Reshaping a helical minibinder for a Deinococcus DUF3052 protein

A tryptophan sits on a strand of the DUF3052 domain-containing protein from Deinococcus, in a patch of valines, leucines and isoleucines bordered by loops. That patch is our target. A 76-residue minibinder lays its third helix across it, while its first two helices reach the edges.

The target sequence: MHLKPELRIQVFGEPQPTPEEHITGNTTADPDAVVAHAHNQQELEALLPDLRGAIKKNTLIWLLYPKGNKAFHRDTIHTFMRTQGLQGTSMISVDKIWSAMRFKMLD

The starting binder: SEFEEFLKELLSLFEELLERLRRRRGGSYEELLSEFQERFERLSERLRGNERYQSRAATLFIILIAYFELAYEESS

Folding the sequences together gives this model.
């Protein structure tokens, strides 16, 4: 099952898509969008070097993070990502467990 | 499998909303996103108790959101 037009999506962190979940153009190079999944600050820091190497100015950037973590939440993530040159631009609730924040590169 | 059935229903839902976005019917972009999230959450309830499946579903949802945003930008 492939959506048209195909978009190149790169996923960072766990879980990674399986072959049966290959619903659009998954890639490891030159993505149109990146989706990162981090449970805590340590996981976010671990994935950042590869994520930064993959993104360009217009790449869509989304981070999934868990609700209810007092040490790792919207405000801590927003502040930290800004130190990394990434500005939070929107946030959505995914479900009872997960939230997501969109970022853009700062100039 | 339970996840395969979920995936089929998720993709059907997404295709419905993408078609409405492309034809500019059924309300604003933000209303379509809100409807997508609400229907996704209801659909994902069948995965309750399977942490791995729920995490995979959340990743897939955001992948589809990224697709939706890029499709909207093309039509704007």
């Amino acid at each position: 099952m492939h959506l048209k037009p195909e978009l190149r999506i790169q996923v960072f962190g766990e879980p990674q898509p399986t072959p049966e979940e290959h619903i659009t153009g998954n890639t490891t190079a030159d993505p149109d969008a990146v989706v990162a999944h981090a449970h805590n600050q340590q996981e976010l820091e671990a994935l950042l070097p590869d994520l930064r190497g993959a993104i360009k100015k217009n790449t869509l950037i989304w981070l999934l993070y868990p609700k209810g973590n007092k040490a790792f939440h919207r405000d801590t993530i927003h502040t930290f990502m800004r130190t990394q040159g990434l500005q939070g631009t929107s946030m959505i609730s995914v479900d009872k467990i997960w939230s997501a924040m969109r970022f853009k590169m700062l100039d | 499998s339970e996840f395969e059935e979920f995936l089929k229903e998720l993709l059907s839902l997404f295709e419905e909303l993408l078609e409405r976005l492309r034809r500019r019917r059924g309300g604003s972009y933000e209303e379509l996103l809100s409807e997508f999230q609400e229907r996704f959450e209801r659909l994902s309830e069948r995965l309750r108790g399977n942490e791995r499946y729920q995490s995979r579903a959340a990743t897939l949802f955001i992948i589809l959101i990224a697709y939706f945003e890029l499709a909207y930008e093309e039509s704007s």

Every structure and outcome here comes from computational prediction, not from measurement. Each mutant is compared with the current lead, initially the starting binder. Substituted residues always belong to the binder, and the partners they touch belong to the target.

We begin with Arg22Val and Arg56Asn. Arg22 hydrogen-bonds to the target's Lys4 backbone, while Arg56 touches Pro15 and forms a salt bridge with Glu21. In a word, the prediction is neutral. Val22 has no lasting partner, and Asn56 hydrogen-bonds to Glu21, suggesting that neither arginine is essential.

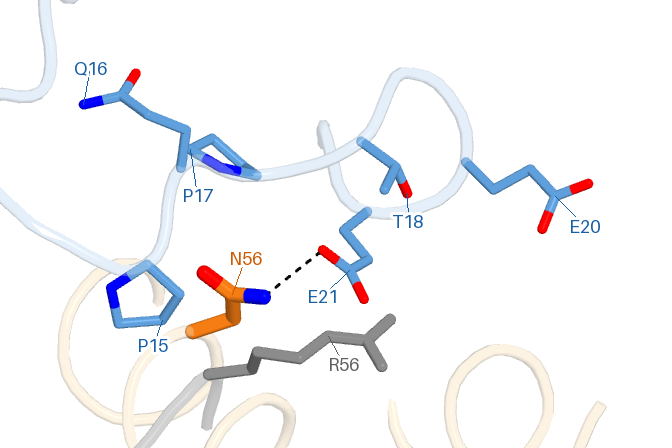
Arg56Asn near the target's Pro15 and Glu21, with the old side chain gray, the new one orange and target residues blue. Only one of the repeated predictions is pictured each time, with dashes for its possible hydrogen bonds; the text follows the consensus of the predictions, so the two can differ.

Leu11Ile and Phe14Ile change helix 1, where Leu11 touches the target's Met1 and Ile23, and Phe14 touches Leu3. The computed verdict is weaker binding. Ile11 loses Ile23, Ile14 keeps Leu3, and helix 2 lets go of Val94 and Asp95. Perhaps the beta-branched side chains alter how the helices sit together.

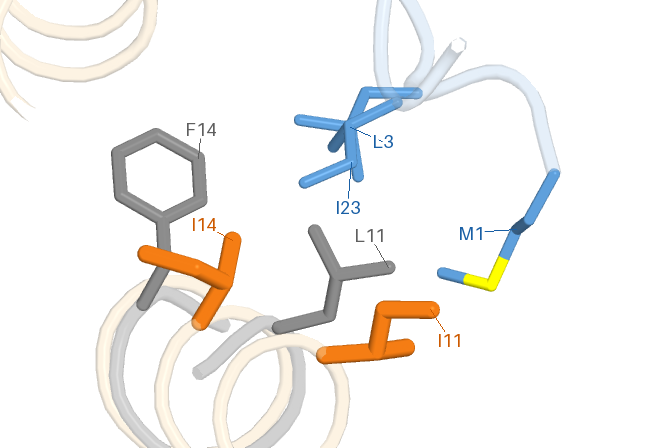
Leu11Ile and Phe14Ile beside the target's Met1, Leu3 and Ile23.

Gln37Glu and Glu69Leu replace a hydrogen-bond donor to the target's Val94 backbone and a salt-bridge partner of Arg102. Relative to the current lead, this is predicted to be a far poorer binder. No reliable bound structure emerges. Glutamate cannot donate that bond and leucine cannot pair with arginine, but either change could be responsible.

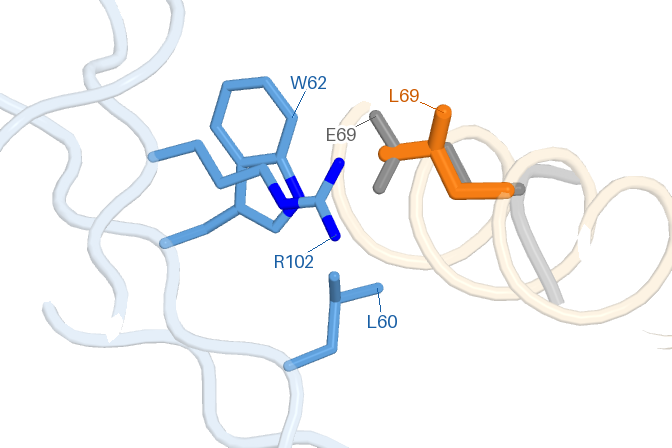
Glu69Leu near the target's Leu60, Trp62 and Arg102.

Phe40Tyr and Gln54Val alter residues resting against the target's Val94 and Ile97, respectively. The pair improves predicted binding and becomes the current lead. Both contacts persist, and the binder's Gln37 now also lies against Ser93. Valine plausibly suits the nonpolar Ile97 better than glutamine does, though this mutant alone cannot assign credit.

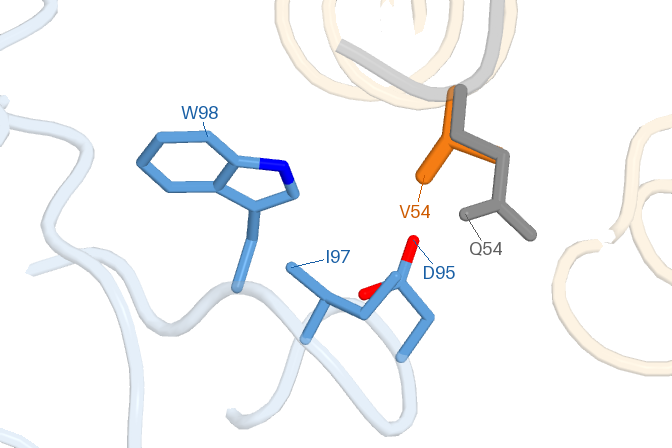
Gln54Val beside the target's Asp95, Ile97 and Trp98.

Ala58Val and Phe61Leu come next. Ala58 sits against the target's Trp98, and Phe61 against Val94. This mutant performs far worse than the current lead in the model. Val58 reaches Leu64 and Val94 as well as Trp98, but Leu61 only grazes Val94, and the binder's Gln37 loses its backbone hydrogen bonds. Crowding at 58 or the missing ring at 61 may displace the target's loop.

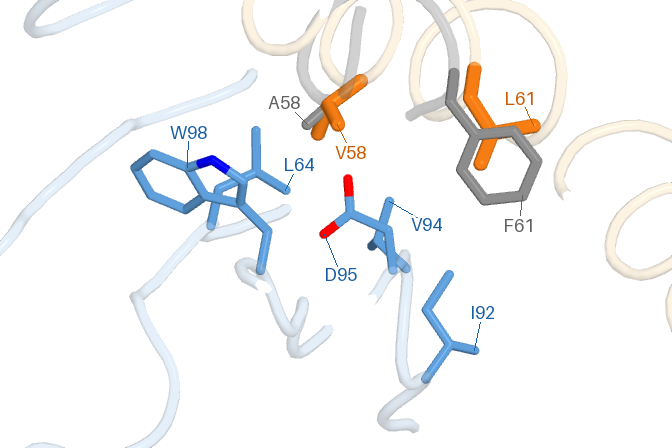
Ala58Val and Phe61Leu among the target's Leu64, Val94 and Trp98.

Ser55Ala removes a hydroxyl from a residue nestled against the target's Pro15 and Trp98. Summed up, the expected effect is neutral. Alanine keeps both neighbors, so a small side chain seems sufficient.

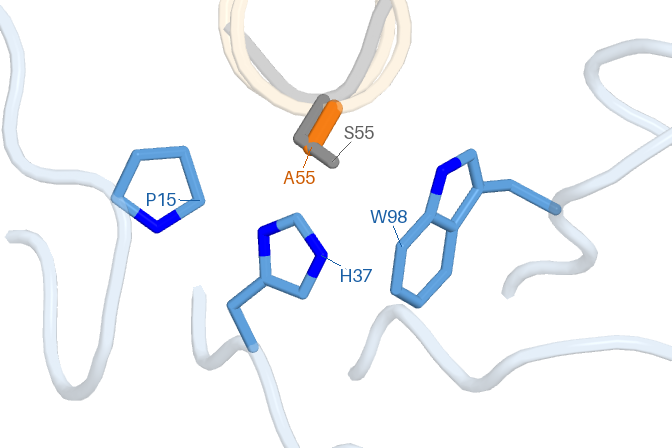
Ser55Ala with the target's Pro15, His37 and Trp98.

Glu41Asp shortens a residue touching the target's Asp95, and Ile62Leu reshapes one surrounded by Val35, Trp62, Leu64, Ile92, Val94 and Ala100. The modelled verdict is a loss of affinity. Asp41 only skims the loop, while Leu62 gives up Ile92 and Val94. Isoleucine's branching may fit this hollow better, although the shorter acid could contribute too.

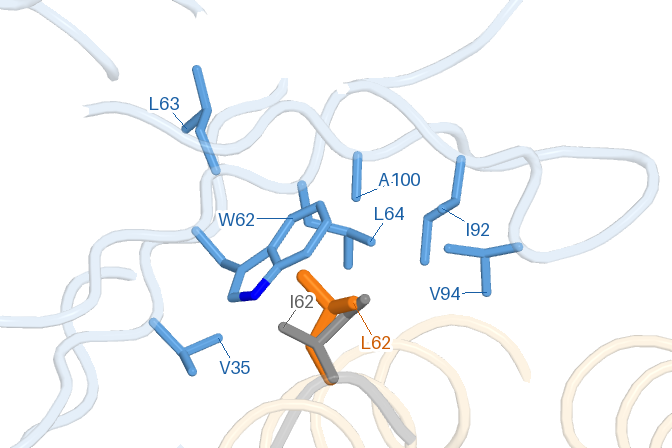
Ile62Leu among the target's Val35, Trp62, Leu64, Ile92, Val94 and Ala100.

Glu41Phe and Ala58Leu enlarge the residues facing the target's Asp95 and Trp98. Compared with the current lead, they make a much poorer binder by prediction. The model cannot place it with confidence. Both mutants that enlarge Ala58 have fared badly, hinting at limited room, though each includes another substitution.

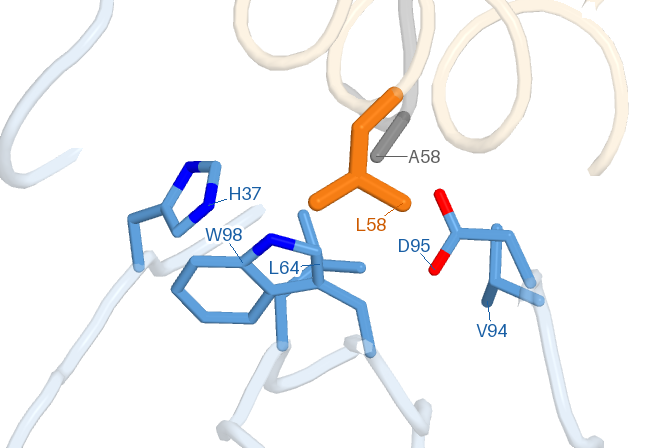
Ala58Leu near the target's Leu64, Val94 and Trp98.

Gln37Leu removes hydrogen bonds to the target's Ser93 and Val94 backbone, and comes with Ser55Ala, beside Pro15 and Trp98. Together they leave predicted binding about unchanged. Leu37 settles against Ile92, Ala55 keeps its neighbors, and the binder's Glu45 gains a salt bridge with Lys96. These new contacts may make up for the lost bonds.

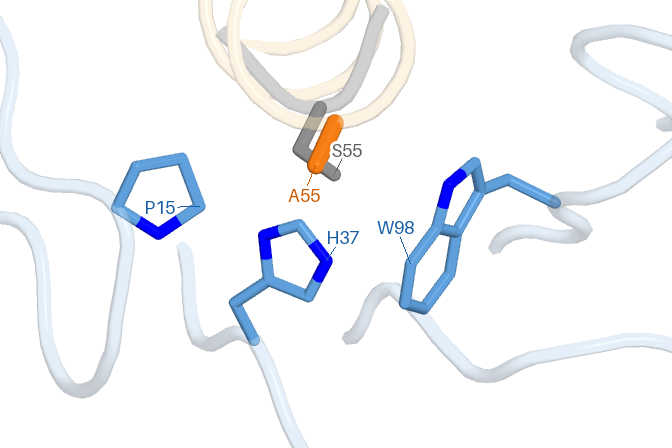
Ser55Ala beside the target's Pro15, His37 and Trp98.

Tyr40Phe restores the original ring against the target's Val94. The mutant performs on par with the current lead in the model. Phenylalanine keeps that contact, so the hydroxyl looks dispensable, and the earlier gain probably owes more to Gln54Val.

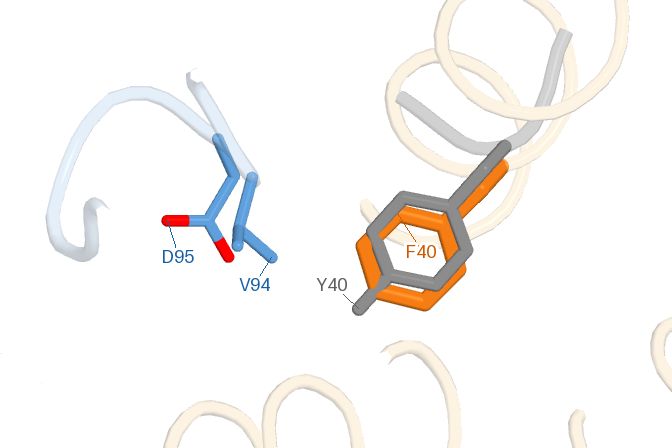
Tyr40Phe next to the target's Val94 and Asp95.

Arg56Lys comes paired with Ile65Ser. Arg56 touches the target's Pro15, hydrogen-bonds to Thr18 and pairs with Glu21, while Ile65 leans on Trp62. The prediction, in a word, is neutral. Lysine retains Pro15 and the salt bridge, Ser65 makes no consistent contact, and the binder's Tyr40 gains a hydrogen bond to Asp95. Ile65 apparently contributes little, or its loss is offset.

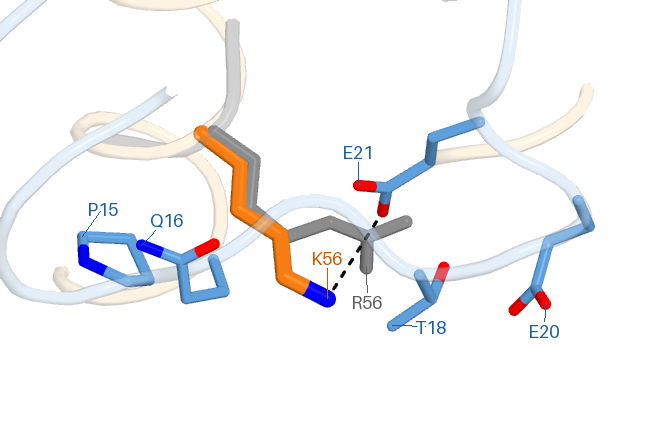
Arg56Lys near the target's Pro15, Thr18 and Glu21.

Ala58Leu and Ile63Leu change the residues against the target's Trp98 and Ile9. The computed verdict is a large loss of binding. Again there is no trustworthy bound arrangement. Leu58 has now given this result with different companions, making crowding the likeliest cause and leaving the effect of Leu63 unknown.

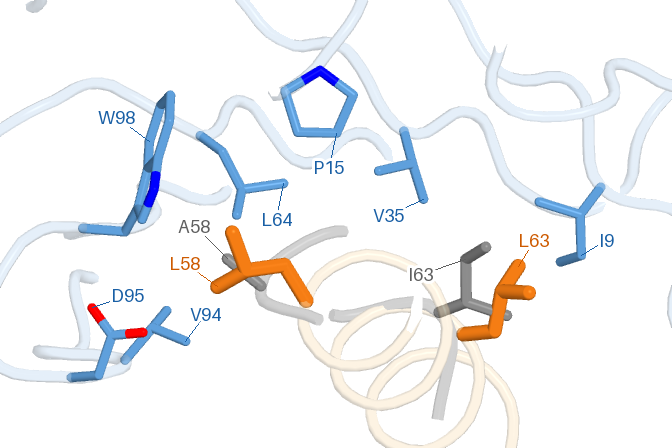
Ala58Leu and Ile63Leu with the target's Ile9, Val35, Leu64 and Trp98.

Phe3Tyr and Glu15Phe return to helix 1, where Phe3 touches the target's Glu21 and Glu15 touches Met1. Relative to the current lead, the result is predicted to be an equivalent binder. Tyr3 hydrogen-bonds to Glu21, and Phe15 covers Met1 and Leu3. These edge contacts may be too exposed to add much.

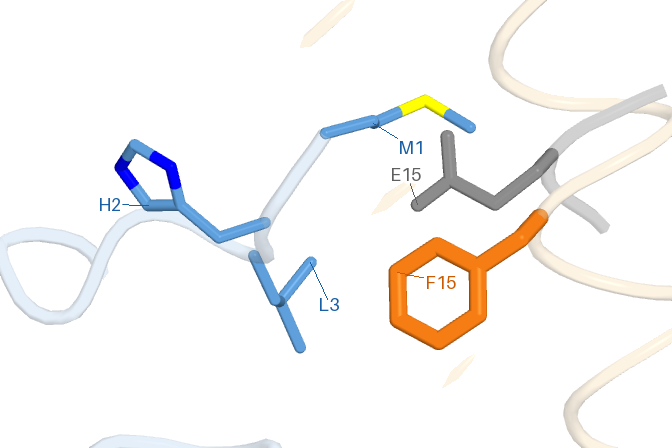
Glu15Phe beside the target's Met1, His2 and Leu3.

Gln37Ile and Ala66Tyr replace the glutamine bonded to the target's Ser93 and Val94 backbone and an alanine that just brushes Ala33 and Leu60. The pair sharply weakens predicted binding. Ile37 hardly reaches Ser93. Tyr66 meets the target's Leu7 and Leu60, but the binder's Ile62 loses Val35 and its Ile65 loses Trp62. Since leucine is tolerated at 37, an oversized ring at 66 is the likelier cause, though isoleucine's shape could matter too.

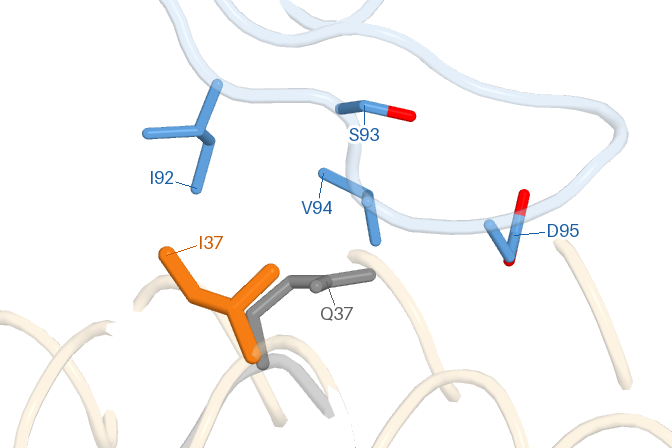
Gln37Ile alongside the target's Ile92, Ser93, Val94 and Asp95.

Leu11His and Ile62Tyr alter a contact with the target's Ile23 and the residue in the hollow beside Trp62. In the model, this mutant does far worse than the current lead. His11 touches Met1 instead. Tyr62 keeps most of its neighbors but loses Ile92, and helix 2 loosens from Ser93, Val94 and Asp95. A large ring with a polar tip probably fits this oily hollow poorly.

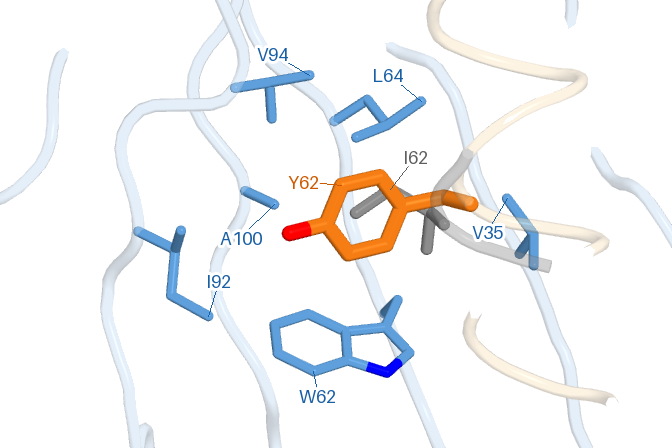
Ile62Tyr among the target's Val35, Trp62, Leu64, Ile92, Val94 and Ala100.

Glu15Asn and Glu73Ile remove acids that touch the target's Met1 and pair with Arg102, respectively. The one-word prediction is neutral. Asn15 merely brushes Leu3, and Ile73 finds no regular partner. Glu73 may be redundant because the binder's Glu69 is still available to Arg102.

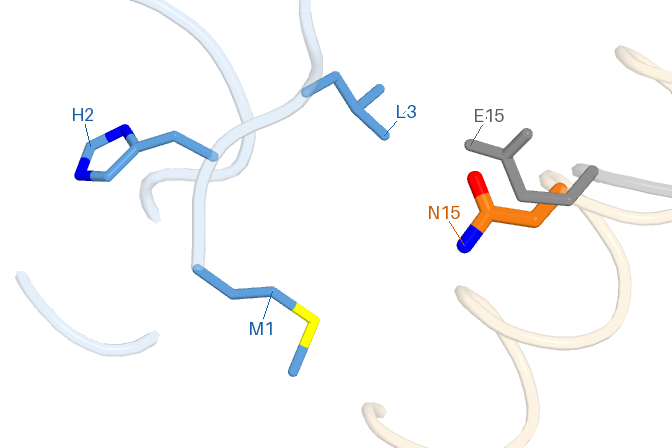
Glu15Asn near the target's Met1, His2 and Leu3.

Ala66Ile enlarges the alanine that falls just short of the target's Ala33 and Leu60. The computed verdict is stronger binding, and this becomes the current lead. Ile66 rests against Trp62, which the binder's Ile65 no longer touches, and the binder's Tyr67 gains a hydrogen bond to Thr24. This lone substitution earns the credit, probably by filling space that alanine leaves empty without the bulk of tyrosine.

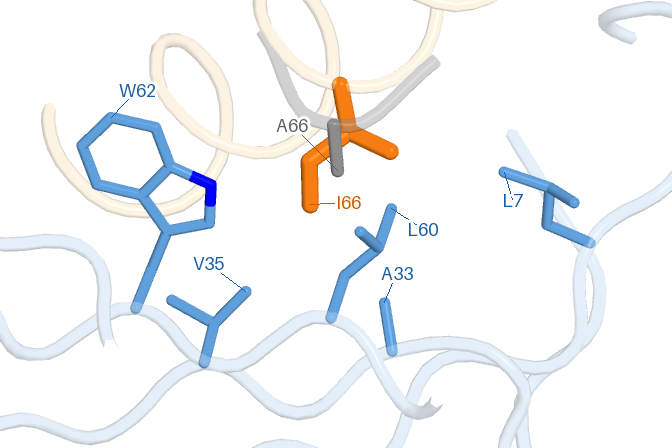
Ala66Ile among the target's Leu7, Ala33, Val35, Leu60 and Trp62.

Leu11Arg and Ser55Ala replace a leucine touching the target's Met1 and Ile23, and a serine that lies against Pro15 and hydrogen-bonds to Trp98. Relative to the current lead, predicted binding is about equal. Arg11 holds no stable contact, while Ala55 stays against Pro15 and Trp98. Leu11's contacts thus look expendable, which shifts suspicion for the earlier losses toward Phe14Ile and Ile62Tyr.

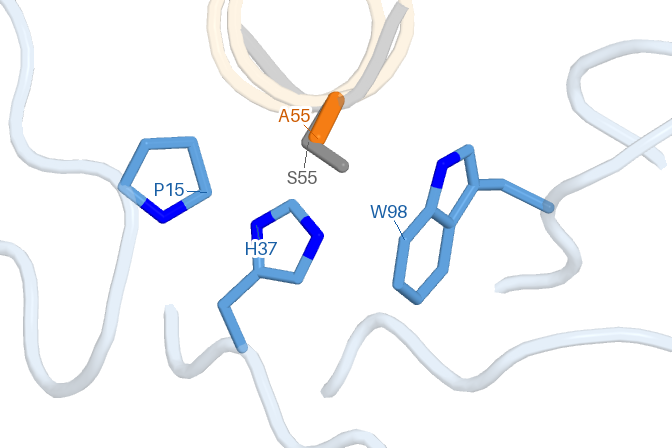
Ser55Ala next to the target's Pro15, His37 and Trp98.

The best design overall carries Phe40Tyr, Gln54Val and Ala66Ile. It is predicted to bind far better than the starting binder, with a confidently modelled interface.

The final sequence: SEFEEFLKELLSLFEELLERLRRRRGGSYEELLSEFQERYERLSERLRGNERYVSRAATLFIILIIYFELAYEESS

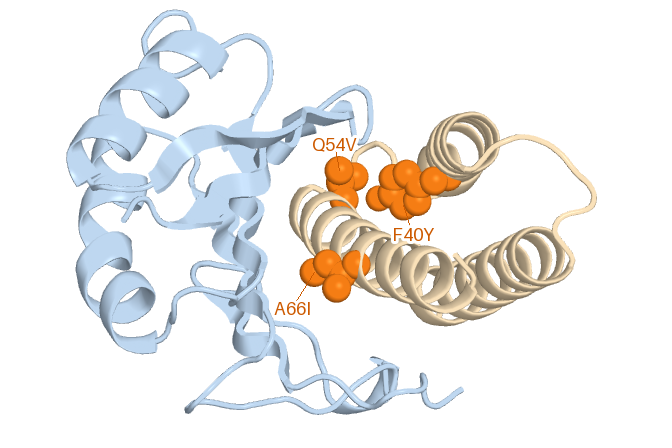
The final complex, with the target pale blue, the binder pale orange and side chains that differ from the start as orange spheres.

For this target, the predictions favor a third helix with closely fitted nonpolar side chains. That means isoleucine at binder position 62 in the central hollow, isoleucine at 66 against the target's Trp62, valine at 54 against Ile97, and alanine at 58 beside Trp98. Serine or alanine serves at 55, and either phenylalanine or tyrosine at 40 covers Val94. The binder's Thr59 and Tyr67, never varied here, supply hydrogen bonds to the target's His37 and to its Pro5, Leu7 and Thr24, respectively.

The predictions also favor keeping the binder's Phe14, Glu41, Phe61, Ile63 and Glu69, although these change only in pairs that lose ground, so their individual worth is uncertain. Positions 3, 11, 15, 22, 56, 65 and 73 look more forgiving, and 37 accepts glutamine or leucine. The designs predicted to suffer most include those with anything larger than alanine at 58, tyrosine at 62 or 66, or an acid at 37 combined with the loss of Glu69.